# Substitutions in a nanobody against tbc-8

A phenylalanine, set on a helix crowded with charged side chains, marks this site on the Rab GTPase-activating protein tbc-8 from Caenorhabditis elegans. The binder is a 125-residue nanobody, numbered sequentially along its chain. Every structure and binding effect described here is a computed prediction, and none is measured.

Target sequence: INTKEVRRMAWPYLLGLFEWNESPESRLEQFTSQYWQDIEEWRVLEAEVRRRDEEAFRAARARKAASPVREESCDVFEDPNEPTCSQHYDRENLITLFRANLHRIDKDVERCDRNLMFFSNKDNLESLRRVMYTYVRRNLEEGYTQGMCDLLAPLLVTFEDEALTLECFSLLMLRQRGKFPQRPGMSKCLLNLRSLIQVVDPQIYALISDIDYAQALSFAFRWFLLDFKRELSYECTYKVWEVIWAAQ

Starting nanobody: EVQLVESGGRLVRTGGSLRLSCAASGQRFDWHAMGWFRQAPGKEREVVAAINWSGDLTDYADSVKGRFTISRDNAKNTVYLQMNSLKPEDTAVYYCARDESYGADFYTPSAYDYWGQGTQVTVSS

Backbone model:
């Protein structure tokens, strides 16, 4: 049996998308249907962003024609990270917030794991972009954070199914939120690492047991922030992720 | 990764013509506005021309209007600057730039995220 096919079957259960006694086929169809409906919705928002670009272009031309000397800088915008708890965005605010996130996503997608053969295919980069756009549209309050593509990419490589990837990524991101901002989740990860060191290598444990464990293990902070993604090859990353997911 | 590579800069005589090209890599070229900028020695980078994503709308600095034409070929991921009736004051390094901000002000260099390395245009008297 192909290891990748085993992962495709097991990872949704390890991440908690499906219960152990669940037959997933009708839910997979629902995920796919919902995914493409979500794409059609944000494509409308994308088109509005483009219309605004055209309007801005026309307005700038009109200002030059009326006043040939231009000294004004005019791009002062509010921070898109609003503190309000409103669940309903008016359309103007929604477009502005979505636009800011598209910019961040596009930069990361263009450079994400480009040395991997899967992403030498431009169709696969576009799949990554679509999934990330859809995730961020569903989660505009949190928006896009640099590094999300690093967590999304291995899922897409494994599943090769955009809708399933999105649903599993959403659950992965819920787990990651427990680590931020500096919540007990990160401290718990570091304490669990200490306990593992005690079992696996008591000599190293003895060396670190006399100092603050968070300080002694601070070198592992980036490991847990990105679930080792930037530290390991894809195959090693998969094995580490499976252990992390099974332990929870 | 988006990379922009300008070509076609050279020495030309006053009154001459020159065509610059900017080859773009990366995805979604036809979704973004493009611009040409220039920087003469000791001066700040200034806008020369801009073109929207479809190529339907263009604009120019007053100093080049009527002499320069910006165009794009979305099938080839390329932006062009046709420069006619060149003057010594057109001497500069010419830069191609791509707007990633979706509706940003096309006159401002800070609104552009990707830049080429530049191509030198020298107009001799």
């Amino acid at each position: 049996i192909n290891t990748k096919e085993v992962r495709r079957m097991a990872w949704p259960y390890l991440l908690g998308l499906f219960e152990w006694n669940e037959s997933p086929e009708s839910r997979l169809e629902q995920f796919t249907s919902q995914y493409w409906q979500d794409i059609e919705e944000w494509r409308v928002l994308e088109a509005e962003v483009r219309r605004r670009d055209e309007e801005a272009f026309r307005a700038a031309r009109a200002r030059k024609a009326a006043s040939p000397v231009r000294e004004e800088s005019c791009d002062v915008f509010e921070d898109p990270n609003e503190p309000t708890c409103s669940q309903h965005y008016d359309r103007e605010n929604l477009i502005t917030l979505f636009r800011a996130n598209l910019h961040r996503i596009d930069k990361d997608v263009e450079r994400c794991d480009r040395n991997l053969m899967f992403f030498s295919n431009k169709d696969n980069l576009e799949s990554l972009r679509r999934v990330m756009y859809t995730y961020v549209r569903r989660n505009l309050e949190e928006g896009y954070t640099q590094g999300m593509c690093d967590l999304l990419a291995p899922l897409l490589v494994t599943f090769e199914d955009e809708a399933l990837t999105l649903e599993c990524f959403s659950l992965l991101m819920l787990r990651q939120r427990g680590k931020f901002p500096q919540r007990p989740g990160m401290s718990k990860c570091l304490l669990n690492l200490r306990s593992l060191i005690q079992v696996v290598d008591p000599q190293i444990y003895a060396l670190i047991s006399d100092i603050d464990y968070a300080q002694a293990l601070s070198f592992a902070f980036r490991w847990f922030l990105l679930d080792f993604k930037r530290e390991l090859s894809y195959e090693c990353t998969y094995k580490v992720w499976e252990v992390i997911w099974a332990a929870q | 990764e988006v990379q922009l590579v300008e070509s076609g800069g050279r020495l030309v005589r006053t009154g001459g013509s020159l065509r610059l090209s900017c080859a773009a890599s990366g995805q979604r070229f036809d979704w973004h506005a493009m611009g040409w900028f220039r920087q003469a020695p000791g001066k700040e980078r200034e806008v020369v021309a801009a073109i929207n994503w479809s190529g339907d709308l263009t604009d120019y600095a007053d100093s080049v209007k009527g002499r320069f034409t910006i165009s794009r070929d979305n099938a080839k991921n390329t932006v062009y600057l046709q420069m006619n009736s060149l003057k010594p004051e057109d001497t500069a390094v010419y830069y191609c730039a791509r707007d990633e901000s979706y509706g940003a002000d096309f006159y401002t260099p800070s609104a552009y995220d990707y830049w080429g390395q530049g191509t030198q245009v020298t107009v001799s008297s």

In the starting model, the nanobody's CDR2 and CDR3 loops meet around that phenylalanine, target Phe57. Each mutant is made from the best design so far and compared with it.

1. N52R, in CDR2, is predicted to weaken binding. The binder's Asn52 rests against target Phe57, whereas the arginine mutant cannot be placed reliably on the target. A long, charged side chain may be too much for the space beside the ring. Asn52 stays.

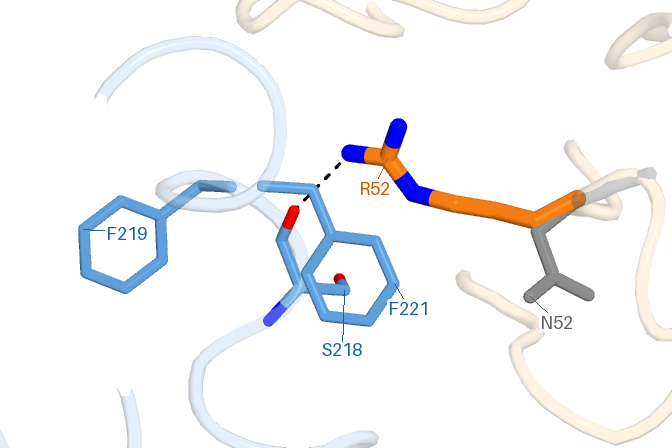
N52R with the old binder overlaid on the new pose, showing the old side chain in gray, the new in orange, and target Ser218, Phe219 and Phe221 in blue. Here and below, any dashes link polar atoms that lie close in one sampled model; the text goes by what most predictions agree on, which may be fewer bonds.

2. D59F, also in CDR2, is inferior by the score. Binder Asp59 lies against target Arg61 and forms a salt bridge with Lys64. Phenylalanine gives up that charge pairing, and the model is too uncertain to show anything replacing it. The starting design stands.

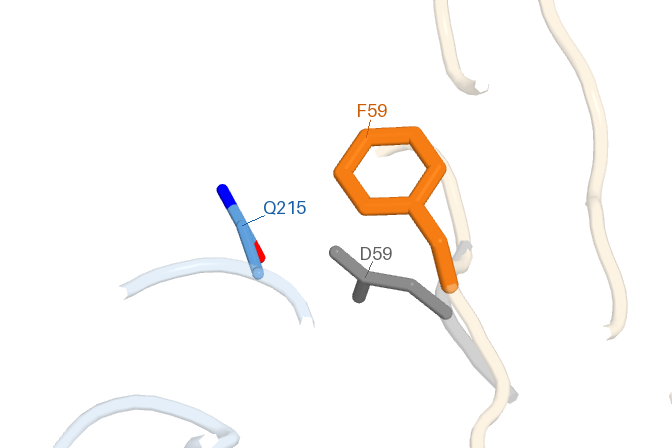
D59F near target Gln215, with the old binder overlaid on the new pose.

3. D59W is predicted to improve binding greatly. Binder Trp59 trades the salt bridge for packing against both Arg61 and Lys64 of the target. Elsewhere, binder Ala33 reaches target Phe57, and hydrogen bonds are both gained and lost. Arginine and lysine offer long hydrocarbon stems and positive tips, both suited to an aromatic face. Since phenylalanine fares poorly here, the larger indole ring probably matters. Trp59 is carried forward.

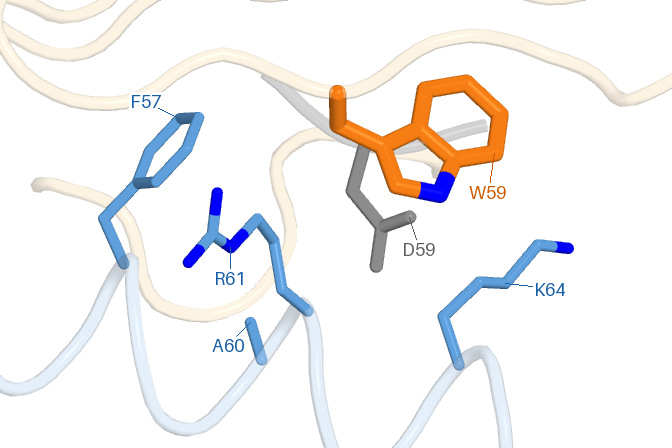
D59W with target Phe57, Ala60, Arg61 and Lys64.

4. Together, Y102S and F106D in CDR3 are predicted to impair binding severely. Binder Tyr102 sits against target Asp53 and His103, while binder Phe106 covers target Phe57, Ala60 and Arg61. With both rings gone, no dependable arrangement emerges. Lost packing is a likely cause, though the two effects cannot be separated, and neither substitution is kept.

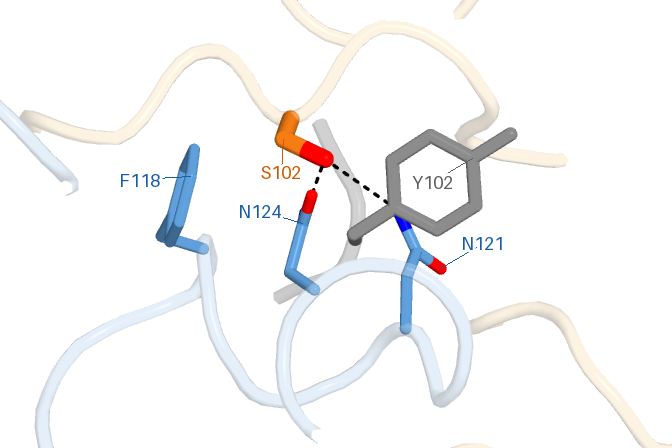
Y102S near target Phe118, Asn121 and Asn124, with the old binder overlaid on the new pose.

5. The mutant pairing Q27Y in CDR1 with L57S in CDR2 is superior by the score. Binder Gln27 hydrogen-bonds to target Arg129 and the backbone of Lys122, while its replacement only grazes target Glu110. Binder Ser57 keeps leucine's contact with target Phe57 but loses Arg58. These thinner contacts do not explain the gain, and neither substitution can be credited alone. Both are carried forward.

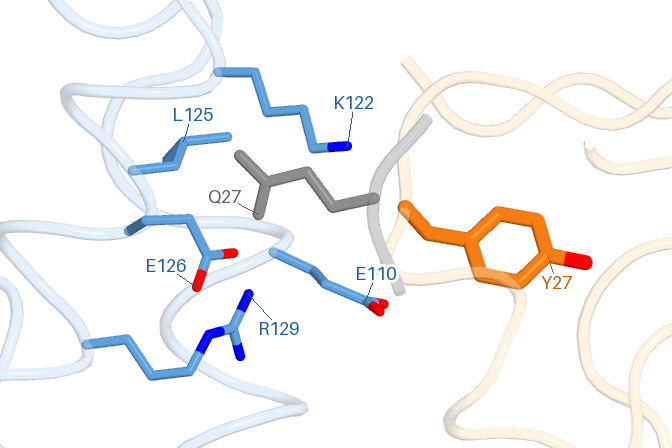
Q27Y with target Glu110, Lys122, Leu125, Glu126 and Arg129.

6. R28N, in CDR1, leaves predicted binding about the same. Binder Arg28 forms a salt bridge with target Asp106 and a hydrogen bond with Tyr133, but also sits near the positive Arg129. Asparagine merely brushes target Asp106 and Glu110. Relief from repulsion, plus a new salt bridge from binder Glu1 to target Arg114, may offset the losses. Arg28 remains.

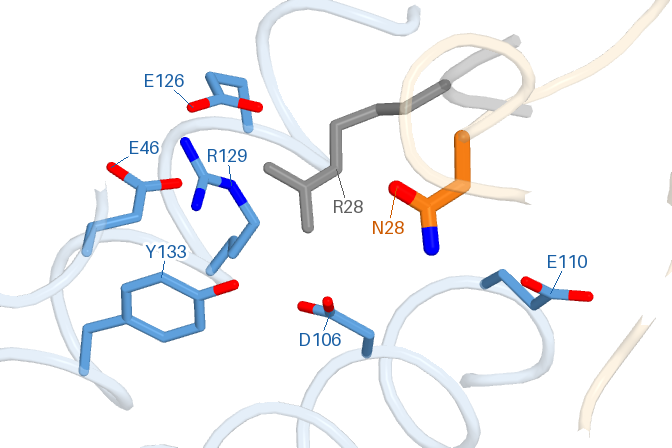
R28N with target Asp106, Glu110, Glu126, Arg129 and Tyr133.

7. Combining R28T with F106K gives a mutant that is far inferior by the score. It removes the binder arginine that pairs with target Asp106 and the ring that covers target Phe57, and its placement is too doubtful to reveal new contacts. Because position 28 tolerates asparagine, suspicion falls on the lysine, although this pair cannot settle the question. Both are dropped.

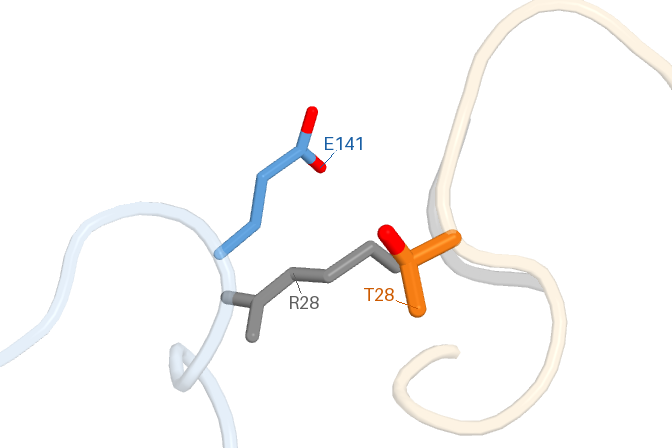
R28T near target Glu141, with the old binder overlaid on the new pose.

8. R98A, at the base of CDR3, is predicted to weaken binding sharply. Binder Arg98 forms a salt bridge with target Glu110, whereas alanine makes no lasting target contact. CDR1 contacts also shift, with binder Arg28 losing its bridge to target Asp106. Arg98 may therefore support the loops as well as supply charge, and it is retained.

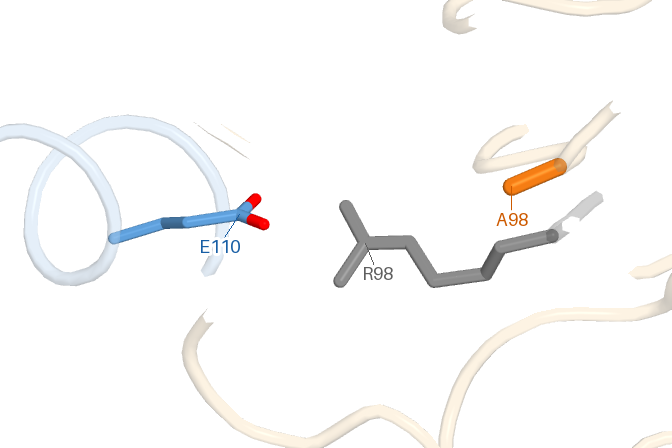
R98A with target Glu110.

9. N52G with F106E is predicted to impair binding. Glycine keeps only faint contact with target Glu54 and Phe57. Binder Glu106 leaves the patch that phenylalanine covers and instead meets target Pro68, Val69 and the backbone of Arg70. New hydrogen bonds apparently fail to repay the lost packing around Phe57, though the cost cannot be assigned to either substitution. The best design so far is unchanged.

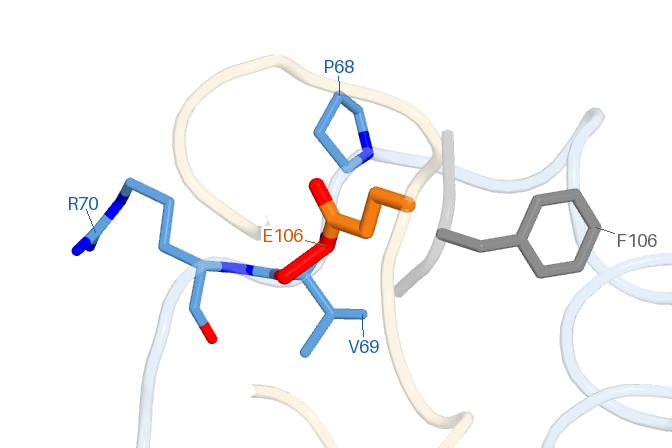
F106E near target Pro68, Val69 and Arg70, with the old binder overlaid on the new pose.

10. On its own, F106K is far inferior by the score. The binder loses the ring lying on target Phe57, Ala60 and Arg61, and no trustworthy complex results. This substitution is thus enough to account for mutant 7. Every mutant with a charge here, positive or negative, falls behind, which suggests a need for nonpolar packing. Phe106 stays.

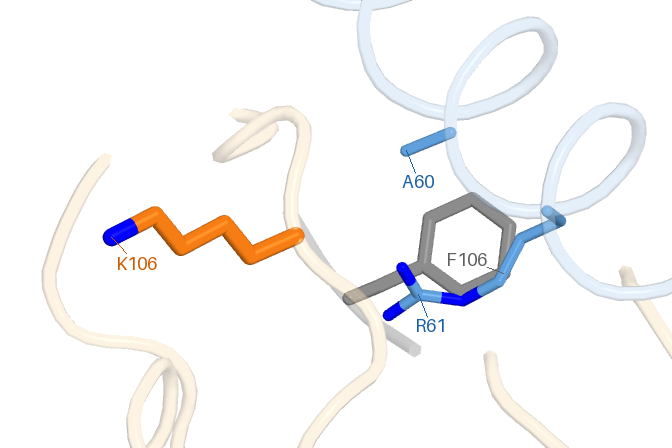
F106K near target Ala60 and Arg61, with the old binder overlaid on the new pose.

11. N52S in CDR2 and A104E in CDR3 are together predicted to strengthen binding slightly. Binder Ser52 preserves the contact with target Phe57 and adds a hydrogen bond to Glu54, which binder Ser57 now also engages. Binder Glu104 keeps alanine's backbone hydrogen bond to target Arg63, while adding packing against Ala56 and a salt bridge to Arg99. Either set of additions could supply the gain, and both substitutions are carried forward.

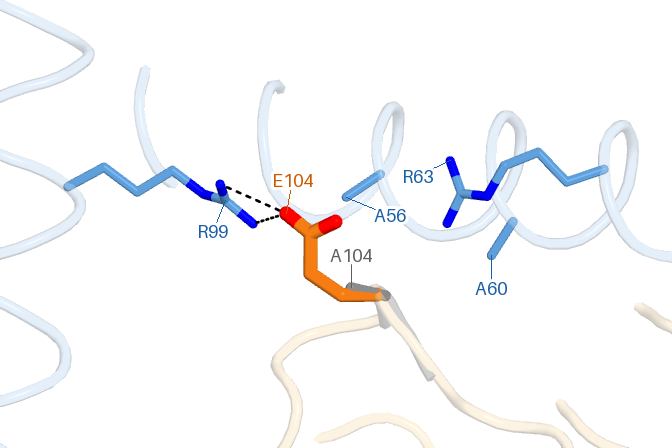
A104E with target Ala56, Ala60, Arg63 and Arg99.

12. With D30E in CDR1 and T58I in CDR2, the design is slightly inferior by the score. Binder Asp30 holds target Arg50 through a salt bridge and a backbone hydrogen bond, but the longer glutamate finds no stable partner. Isoleucine preserves threonine's backbone hydrogen bond to target Arg61. The contacts point toward position 30, without isolating it. Neither substitution is kept.

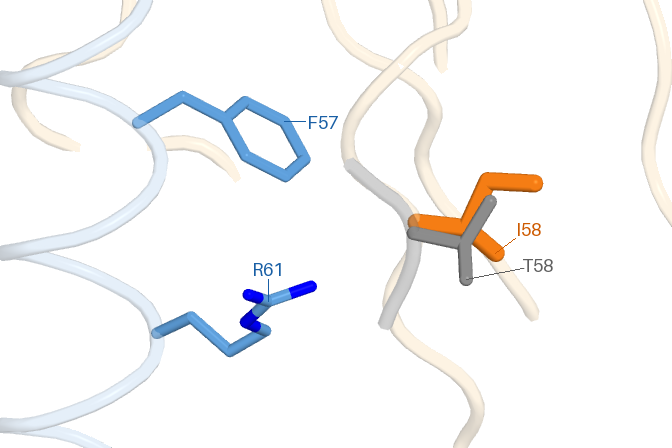
T58I with target Phe57 and Arg61.

13. W59Q is predicted to weaken binding. Glutamine touches target Phe57 and Arg61, hydrogen-bonding to the backbone of the first and to the second, but it loses tryptophan's contact with Lys64. Polar bonds seem a poor exchange for a broad ring spanning both basic side chains. The binder keeps Trp59.

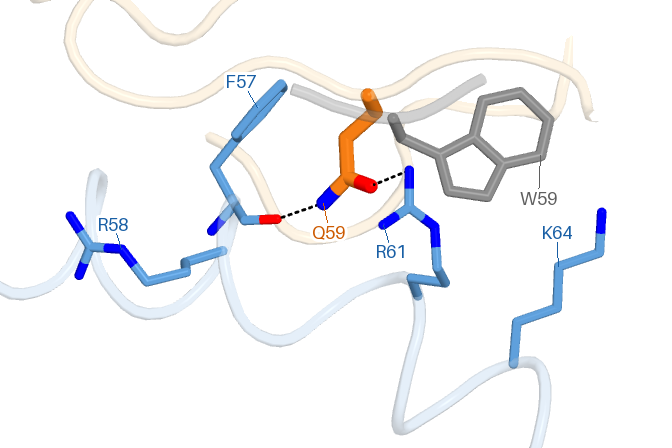
W59Q with target Phe57, Arg58, Arg61 and Lys64.

14. S57N is about level by the score. Like serine, the binder's asparagine hydrogen-bonds to target Glu54 and touches Phe57. It gives up a backbone hydrogen bond to Glu54 and gains contact with target Arg61, apparently an even trade. Binder Ser57 is retained.

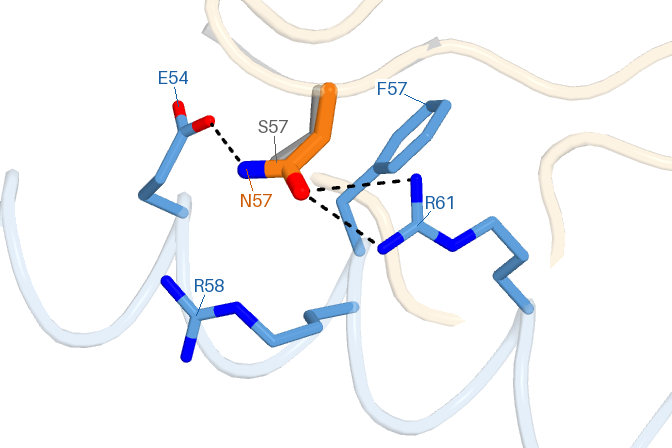
S57N with target Glu54, Phe57, Arg58 and Arg61.

The best design overall is mutant 11, which carries Q27Y, N52S, L57S, D59W and A104E. It is far superior to the start by the score, and its interface is modelled with confidence.

Final nanobody: EVQLVESGGRLVRTGGSLRLSCAASGYRFDWHAMGWFRQAPGKEREVVAAISWSGDSTWYADSVKGRFTISRDNAKNTVYLQMNSLKPEDTAVYYCARDESYGEDFYTPSAYDYWGQGTQVTVSS

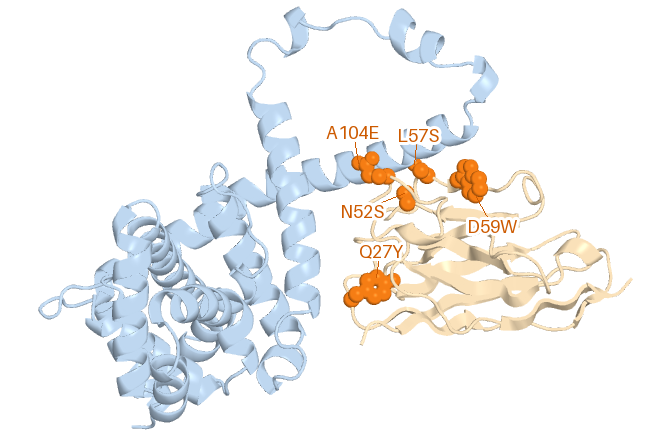
The final complex, with the target pale blue, the binder pale orange and side chains that differ from the start as orange spheres.

Against this target, the predictions favor aromatic packing along the Phe57 helix, with complementary charges around it. The clearest preferences in the binder are tryptophan at 59 across target Arg61 and Lys64, phenylalanine at 106 over target Phe57 and Ala60, and arginine at 98 opposite target Glu110. With support only from paired substitutions, they also favor binder Tyr102, a small polar residue at 52, and Asp30 and Glu104 facing target Arg50 and Arg99 respectively. Binder position 57 accepts serine or asparagine, and position 28 arginine or asparagine. The predictions argue against charge at 106, arginine at 52, alanine at 98 and the smaller side chains tried at 59, even those that add hydrogen bonds.